Mutating a minibinder against a Thioalkalivibrio DUF4376 protein

The helical site on this DUF4376 domain-containing protein, from an unclassified Thioalkalivibrio, mixes nonpolar side chains with polar and charged ones. A binder has to cover the greasy parts while compensating any polar group that it takes out of water.

Target sequence: MRKVTQAEIDEREKQKLIQRIARVRYEHETAGVTINGMQVATDRQSQALITGAFSSAKDAKETGEAWTIRWKSAGGWAELDADQMIDLGRAVRMHVQACFDREKELAEAVEAGSFTESMLDDGWPE

Starting minibinder, 66 residues: MNFFELYMRADDNPDALLQLLQYMQNFIRRHGDGDGDDDDDDLVFFYRLLFDYFYERYQEVLARQQ

Predicted structure:
Amino acid sequence: MRKVTQAEIDEREKQKLIQRIARVRYEHETAGVTINGMQVATDRQSQALITGAFSSAKDAKETGEAWTIRWKSAGGWAELDADQMIDLGRAVRMHVQACFDREKELAEAVEAGSFTESMLDDGWPE
Amino acid sequence: MNFFELYMRADDNPDALLQLLQYMQNFIRRHGDGDGDDDDDDLVFFYRLLFDYFYERYQEVLARQQ
Repeated sequence: MRKVTQAEIDEREKQKLIQRIARVRYEHETAGVTINGMQVATDRQSQALITGAFSSAKDAKETGEAWTIRWKSAGGWAELDADQMIDLGRAVRMHVQACFDREKELAEAVEAGSFTESMLDDGWPE
Repeated sequence: MNFFELYMRADDNPDALLQLLQYMQNFIRRHGDGDGDDDDDDLVFFYRLLFDYFYERYQEVLARQQ
């Protein structure tokens, strides 16, 4: 494995590494996440649907209204109440946040000259 | 009208996409300083991320209508 040093990186090579890291982050961000045995899609359209359902469940809890949603996953349909939908949205936020946190760590390693290719294989959320 | 209703209407409709963008931007403006509501922090996080996604969609839809 070739270790990238600060002396071997010019600005163009740093920018190429930073863009590659962002692409790998996007792949992990959008690859889905397993939450309590349920496989949840996390592509940007699914994130938007999750955000909308989260917001709707939050509003229903604040007004005391009964609320459920039928949620499609790889294992079939599940019915979620407001608390379950809020928990799902938070778990997805944690997944997406962890992907961006790892991206930042790797970009900082590029700037510091300590980035190695094997770092792209580790540290991503599951 | 809330985010969920706006999202469900925003398919390839540029007026609905603009309303969705305005909703997210207004929410971020009202809550983006971290005013202590944890549920609002989660929504601000997602709205900041999704704004760029829907803004690109909005621009693509406008380009198709020329």

Nothing here is measured, and all structures and outcomes come from prediction. Each candidate is made from the incumbent, the best design so far, and compared with it. Mutations always refer to the binder.

The first candidate, F46P, replaces a helix 3 phenylalanine that rests against target Thr51, Val92 and Arg93. It ranks far worse, and the model cannot place it reliably. Proline probably both empties the space the ring fills and disrupts the helix.

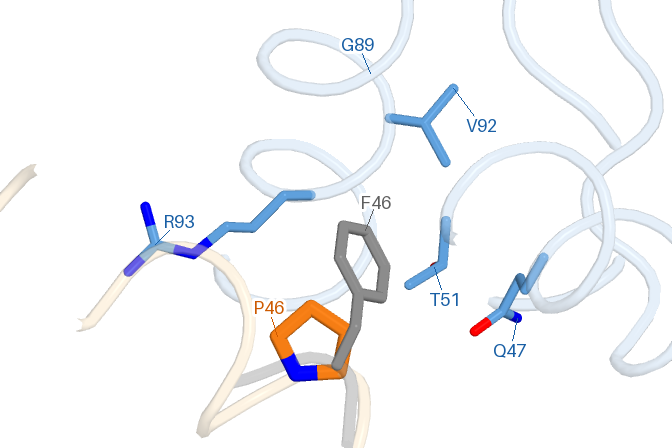
F46P beside target Thr51, Val92 and Arg93, with the old side chain gray, the new one orange and target residues blue. In every panel, a dashed line is a polar contact in that particular model; a bond that most other predictions lack is treated as absent in the text.

F3A removes a helix 1 ring lying over target Thr51 and Gly52. Predicted affinity decreases. Alanine only grazes Gly52, which suggests that covering this low-relief patch takes a larger side chain.

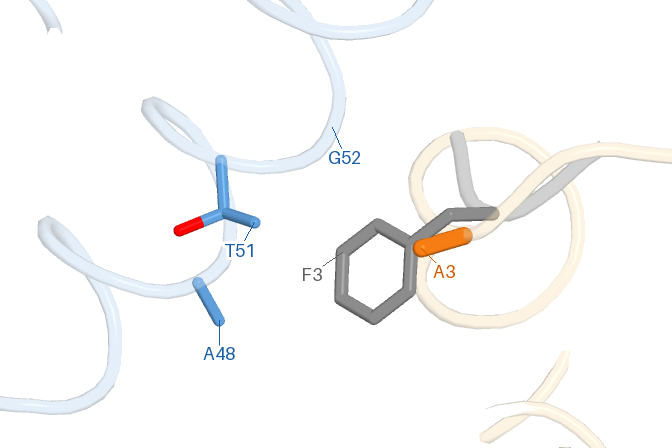
F3A with target Ala48, Thr51 and Gly52.

D11G+P14A+R29D+D41R changes three residues with no stable target contact, plus Asp41, which brushes target Arg93. The ranking is essentially unchanged. The new residues engage the target no more than the old ones, and the starting design remains the incumbent.

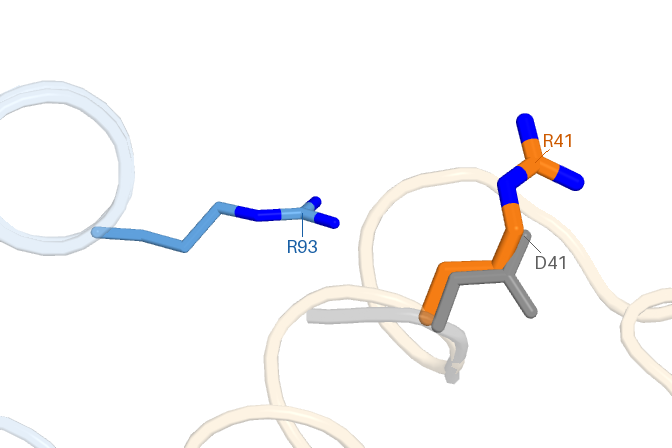
D41R near target Arg93.

D38G removes an aspartate at the fringe of target Arg90. Predicted affinity holds about level, and the mutation is not kept. Glycine makes no lasting contact, so the original touch seems to contribute little.

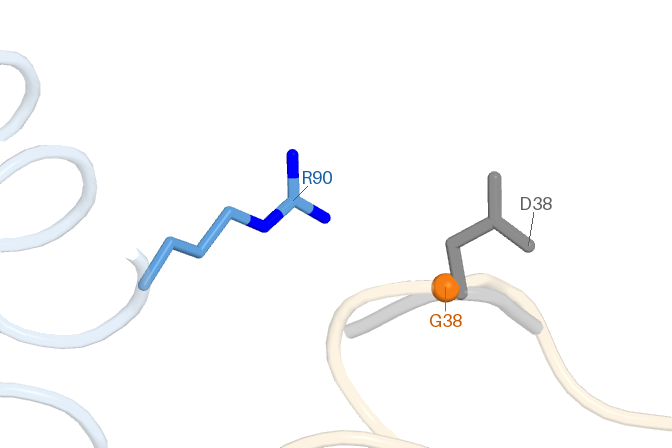
D38G near target Arg90.

F3W+D40N+F46A+Y47W alters three aromatics that all meet target Thr51, along with Asp40, which pairs with target Lys58. The candidate underperforms badly in silico and has no dependable binding mode. Losing the Phe46 ring is a plausible cause, but the mutations cannot be separated.

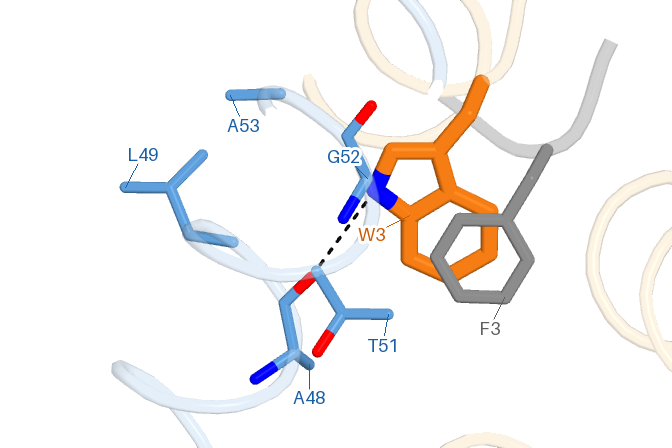
F3W with target Leu49, Thr51 and Gly52.

F4M replaces a helix 1 ring that contacts target Leu49 and Gly52. The modelled interaction gets stronger, making this the incumbent. Methionine keeps both contacts and adds target Ala53, perhaps because a flexible chain follows the surface better than a rigid ring.

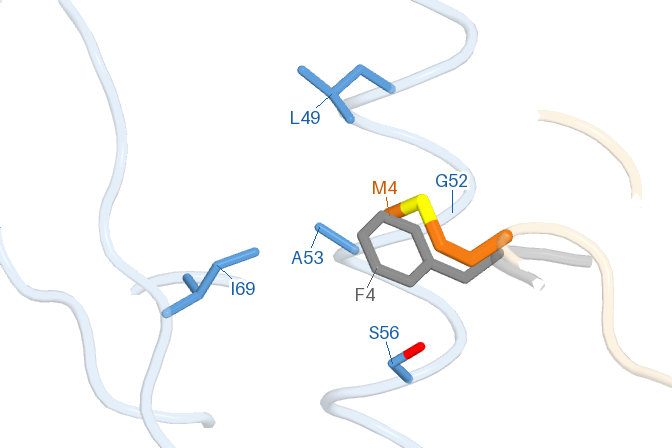
F4M with target Leu49, Gly52 and Ala53.

Y53D exchanges a helix 3 tyrosine lying against target Arg44 and Gln45. Predicted affinity increases, and the mutation is carried forward. Aspartate gives up Gln45 but forms a salt bridge with Arg44, which apparently suits that arginine better than aromatic packing.

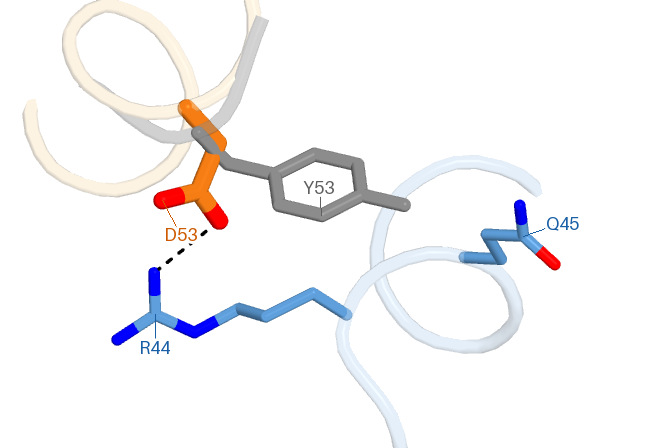
Y53D with target Arg44 and Gln45.

D11G+R29N+H31Y+V61A changes residues in a loop and in helices 2 and 3, none in steady contact with the target. It outperforms the incumbent in silico, and all four mutations are kept. The new residues also stay off the interface, while binder Asp37 gains a salt bridge to target Lys58. The effect may be indirect, and the contacts do not show which mutation matters.

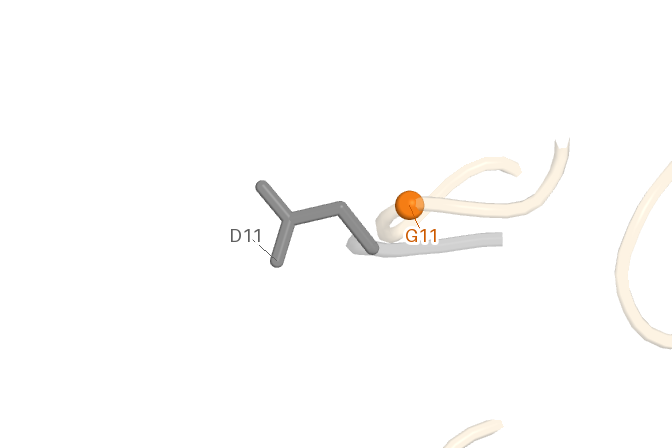
D11G, with no target residue near enough to draw.

D39Y replaces an aspartate that touches target Phe54 and Lys58 and pairs with Arg90. The candidate ranks about the same and is set aside. Tyrosine lies against all three plus target Ile86, but the salt bridges from binder positions 39 and 37 disappear. Added packing may offset the lost charge pairing.

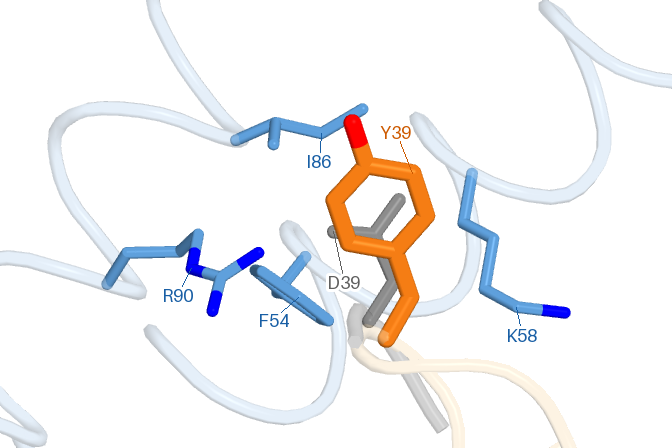
D39Y with target Phe54, Lys58, Ile86 and Arg90.

In M8Y+D38Y+Y47R+L50E, the first two positions only skim the target, whereas Tyr47 contacts target Thr51 and Leu50 covers target Gln47 and Ala48. It ranks far worse, with no trustworthy complex predicted. Placing charges at two packing positions is a likely, though unisolated, cause.

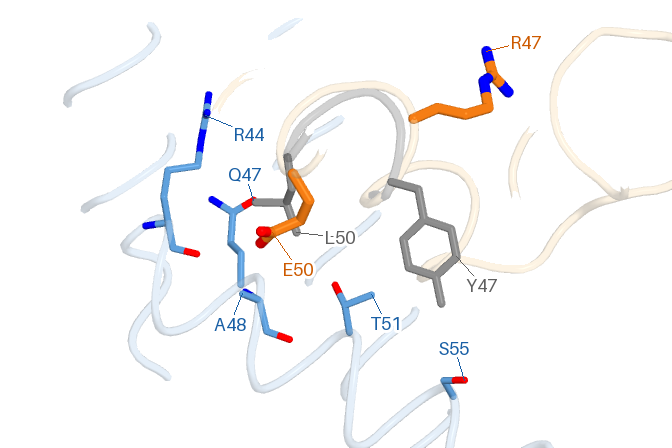
L50E and Y47R, overlaid on the earlier design's pose, with target Gln47, Ala48 and Thr51.

L49M changes the binder leucine that sits against target Arg44 and Phe100. The modelled interaction gets weaker. Methionine keeps Arg44 but trades Phe100 for target Val96, so leucine's branched shape may fit this spot better.

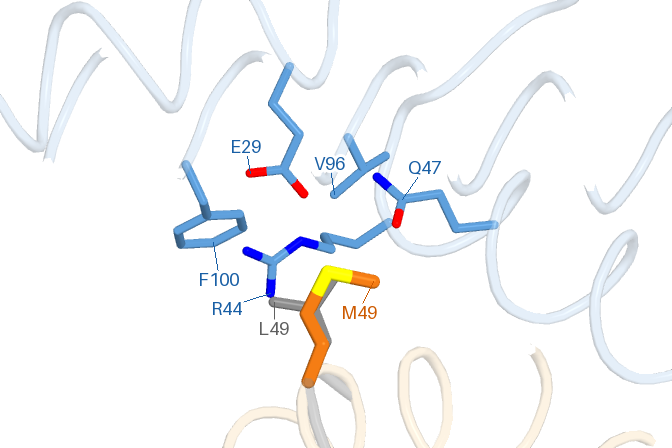
L49M with target Arg44, Val96 and Phe100.

Y23R+D38H+F46H+Y47F alters two marginal contacts, with target Ser55 and Arg90, and the two helix 3 rings on target Thr51. Predicted affinity decreases sharply. His46 nevertheless retains the phenylalanine's partners, adds target Phe54 and hydrogen-bonds to the backbone of target Gly89, while Phe47 stays on Thr51. Burying a more polar ring could cost more than the bond returns, although the other mutations may contribute.

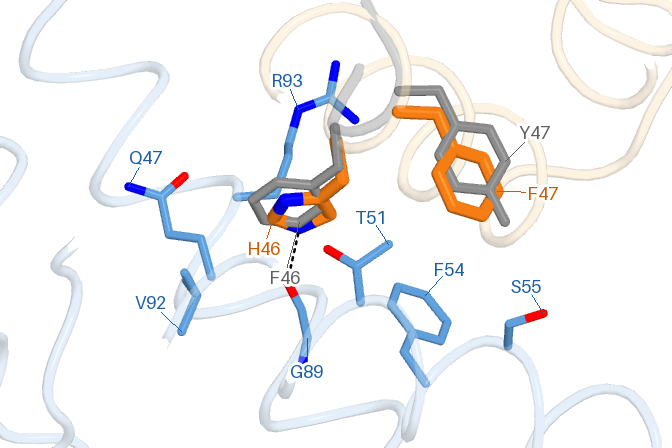
F46H and Y47F with target Thr51, Phe54, Gly89, Val92 and Arg93.

Y7H+D41T+Y47L+L49I involves Tyr7 on target Ala48 and Leu49, Asp41 near target Arg93, Tyr47 on target Thr51, and binder Leu49 on target Arg44 and Phe100. This candidate underperforms in silico. Three replacements keep their partners, but Leu47 hardly reaches Thr51. Binder Met4 also loses target Ala53, and binder Asp37 its salt bridge, so several small losses may add up.

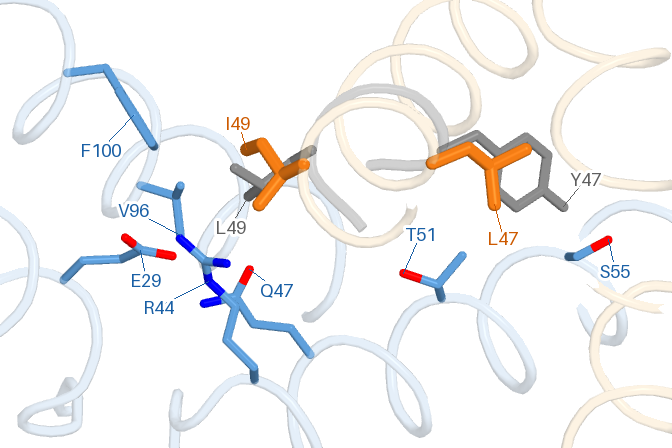
L49I and Y47L with target Arg44, Thr51 and Phe100.

L50Y puts an aromatic ring where leucine meets target Gln47 and Ala48. The modelled interaction gets much weaker. Tyrosine keeps both, reaches target Arg44 and hydrogen-bonds to the side chain and backbone of Gln47. These contacts do not explain the result, though crowding or the cost of burying a hydroxyl might.

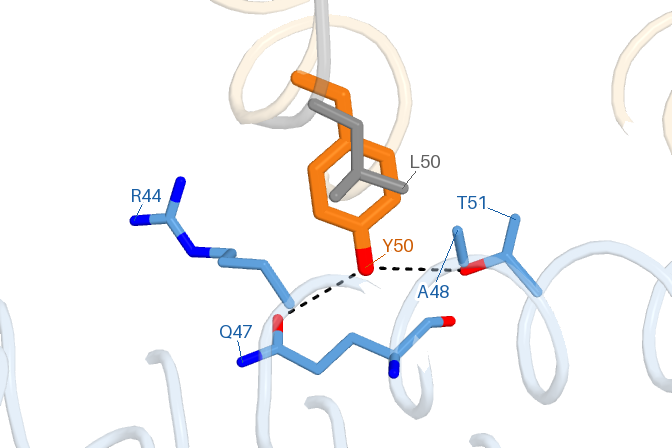
L50Y with target Arg44, Gln47 and Ala48.

F45W+F46W+Y47F+L49R changes Phe45, which lies on target Arg93, Val96 and Gln97, the next two rings on target Thr51, and the leucine on target Arg44 and Phe100. It ranks far worse. The aromatics keep their partners, and Arg49 pairs with target Glu29 but sits close to the positive Arg44. Charge repulsion and tryptophan bulk are both possible reasons.

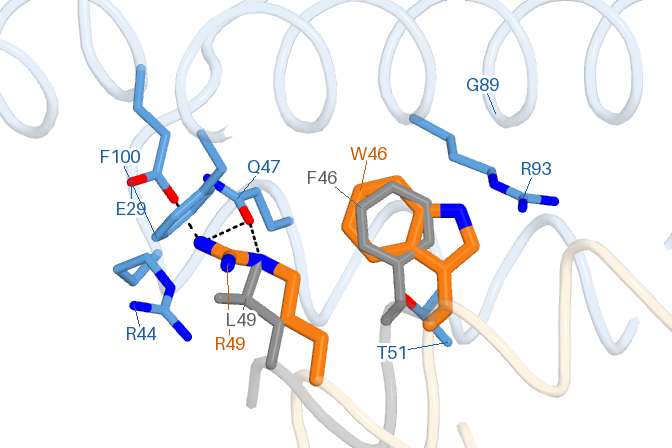
F46W and L49R with target Glu29, Arg44, Thr51, Arg93 and Phe100.

D40Q+L43Y+F45D+D53E alters the aspartates paired with target Lys58 and Arg44, Leu43 on target Phe54 and Ser55, and Phe45 on the patch around target Val96. The candidate underperforms severely in silico, and its placement is uncertain. Swapping a packed ring for a charge may be the largest cost, but no mutation here is tested alone.

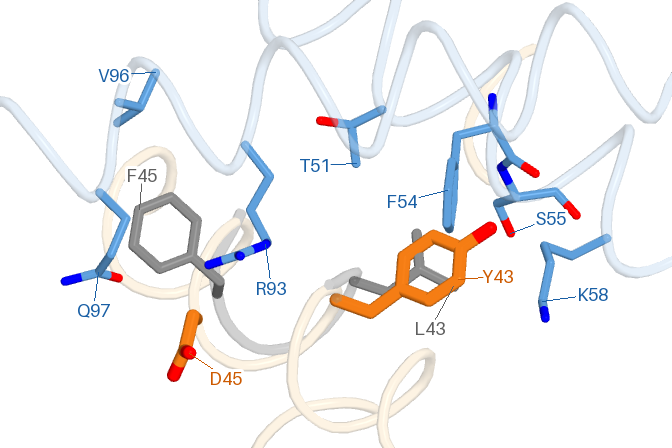
L43Y and F45D with target Phe54, Ser55, Arg93, Val96 and Gln97.

The best design overall is F4M+D11G+R29N+H31Y+Y53D+V61A, which ranks far better than the start and has a confidently predicted interface.

Final sequence: MNFMELYMRAGDNPDALLQLLQYMQNFINRYGDGDGDDDDDDLVFFYRLLFDDFYERYQEALARQQ

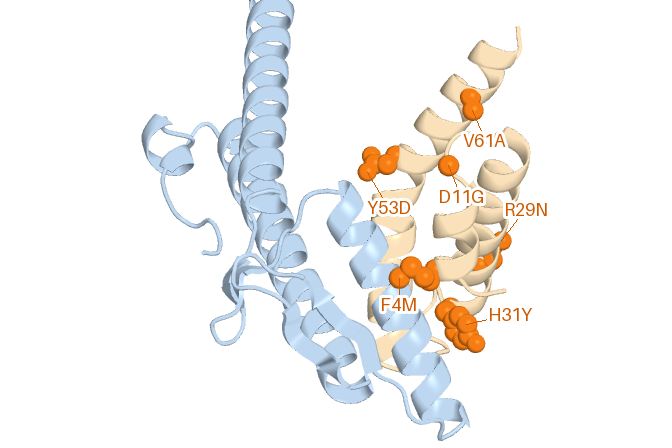
The final complex, with the target pale blue, the binder pale orange and side chains that differ from the start as orange spheres.

The predictions favor a hydrophobic face on binder helix 3, with Phe46 against target Thr51, Val92 and Arg93, Leu49 against target Arg44 and Phe100, and Leu50 over target Gln47 and Ala48. Binder Leu43, Phe45 and Tyr47 complete this face, though they are varied only in combinations. On helix 1, the model prefers phenylalanine to alanine at position 3 and methionine to phenylalanine at position 4, both covering target Gly52.

Around this core, the favored design has acids facing the target's basic residues: Asp53 for target Arg44, Asp37 and Asp40 for target Lys58, Asp39 and Asp42 for target Arg90, and Asp42 also for target Arg93. Only Asp53 shows a predicted benefit in isolation, and position 39 accepts tyrosine. The predictions argue against replacing Phe46, reshaping either core leucine, or bringing charges into the packed face, even when the change offers extra contacts or hydrogen bonds.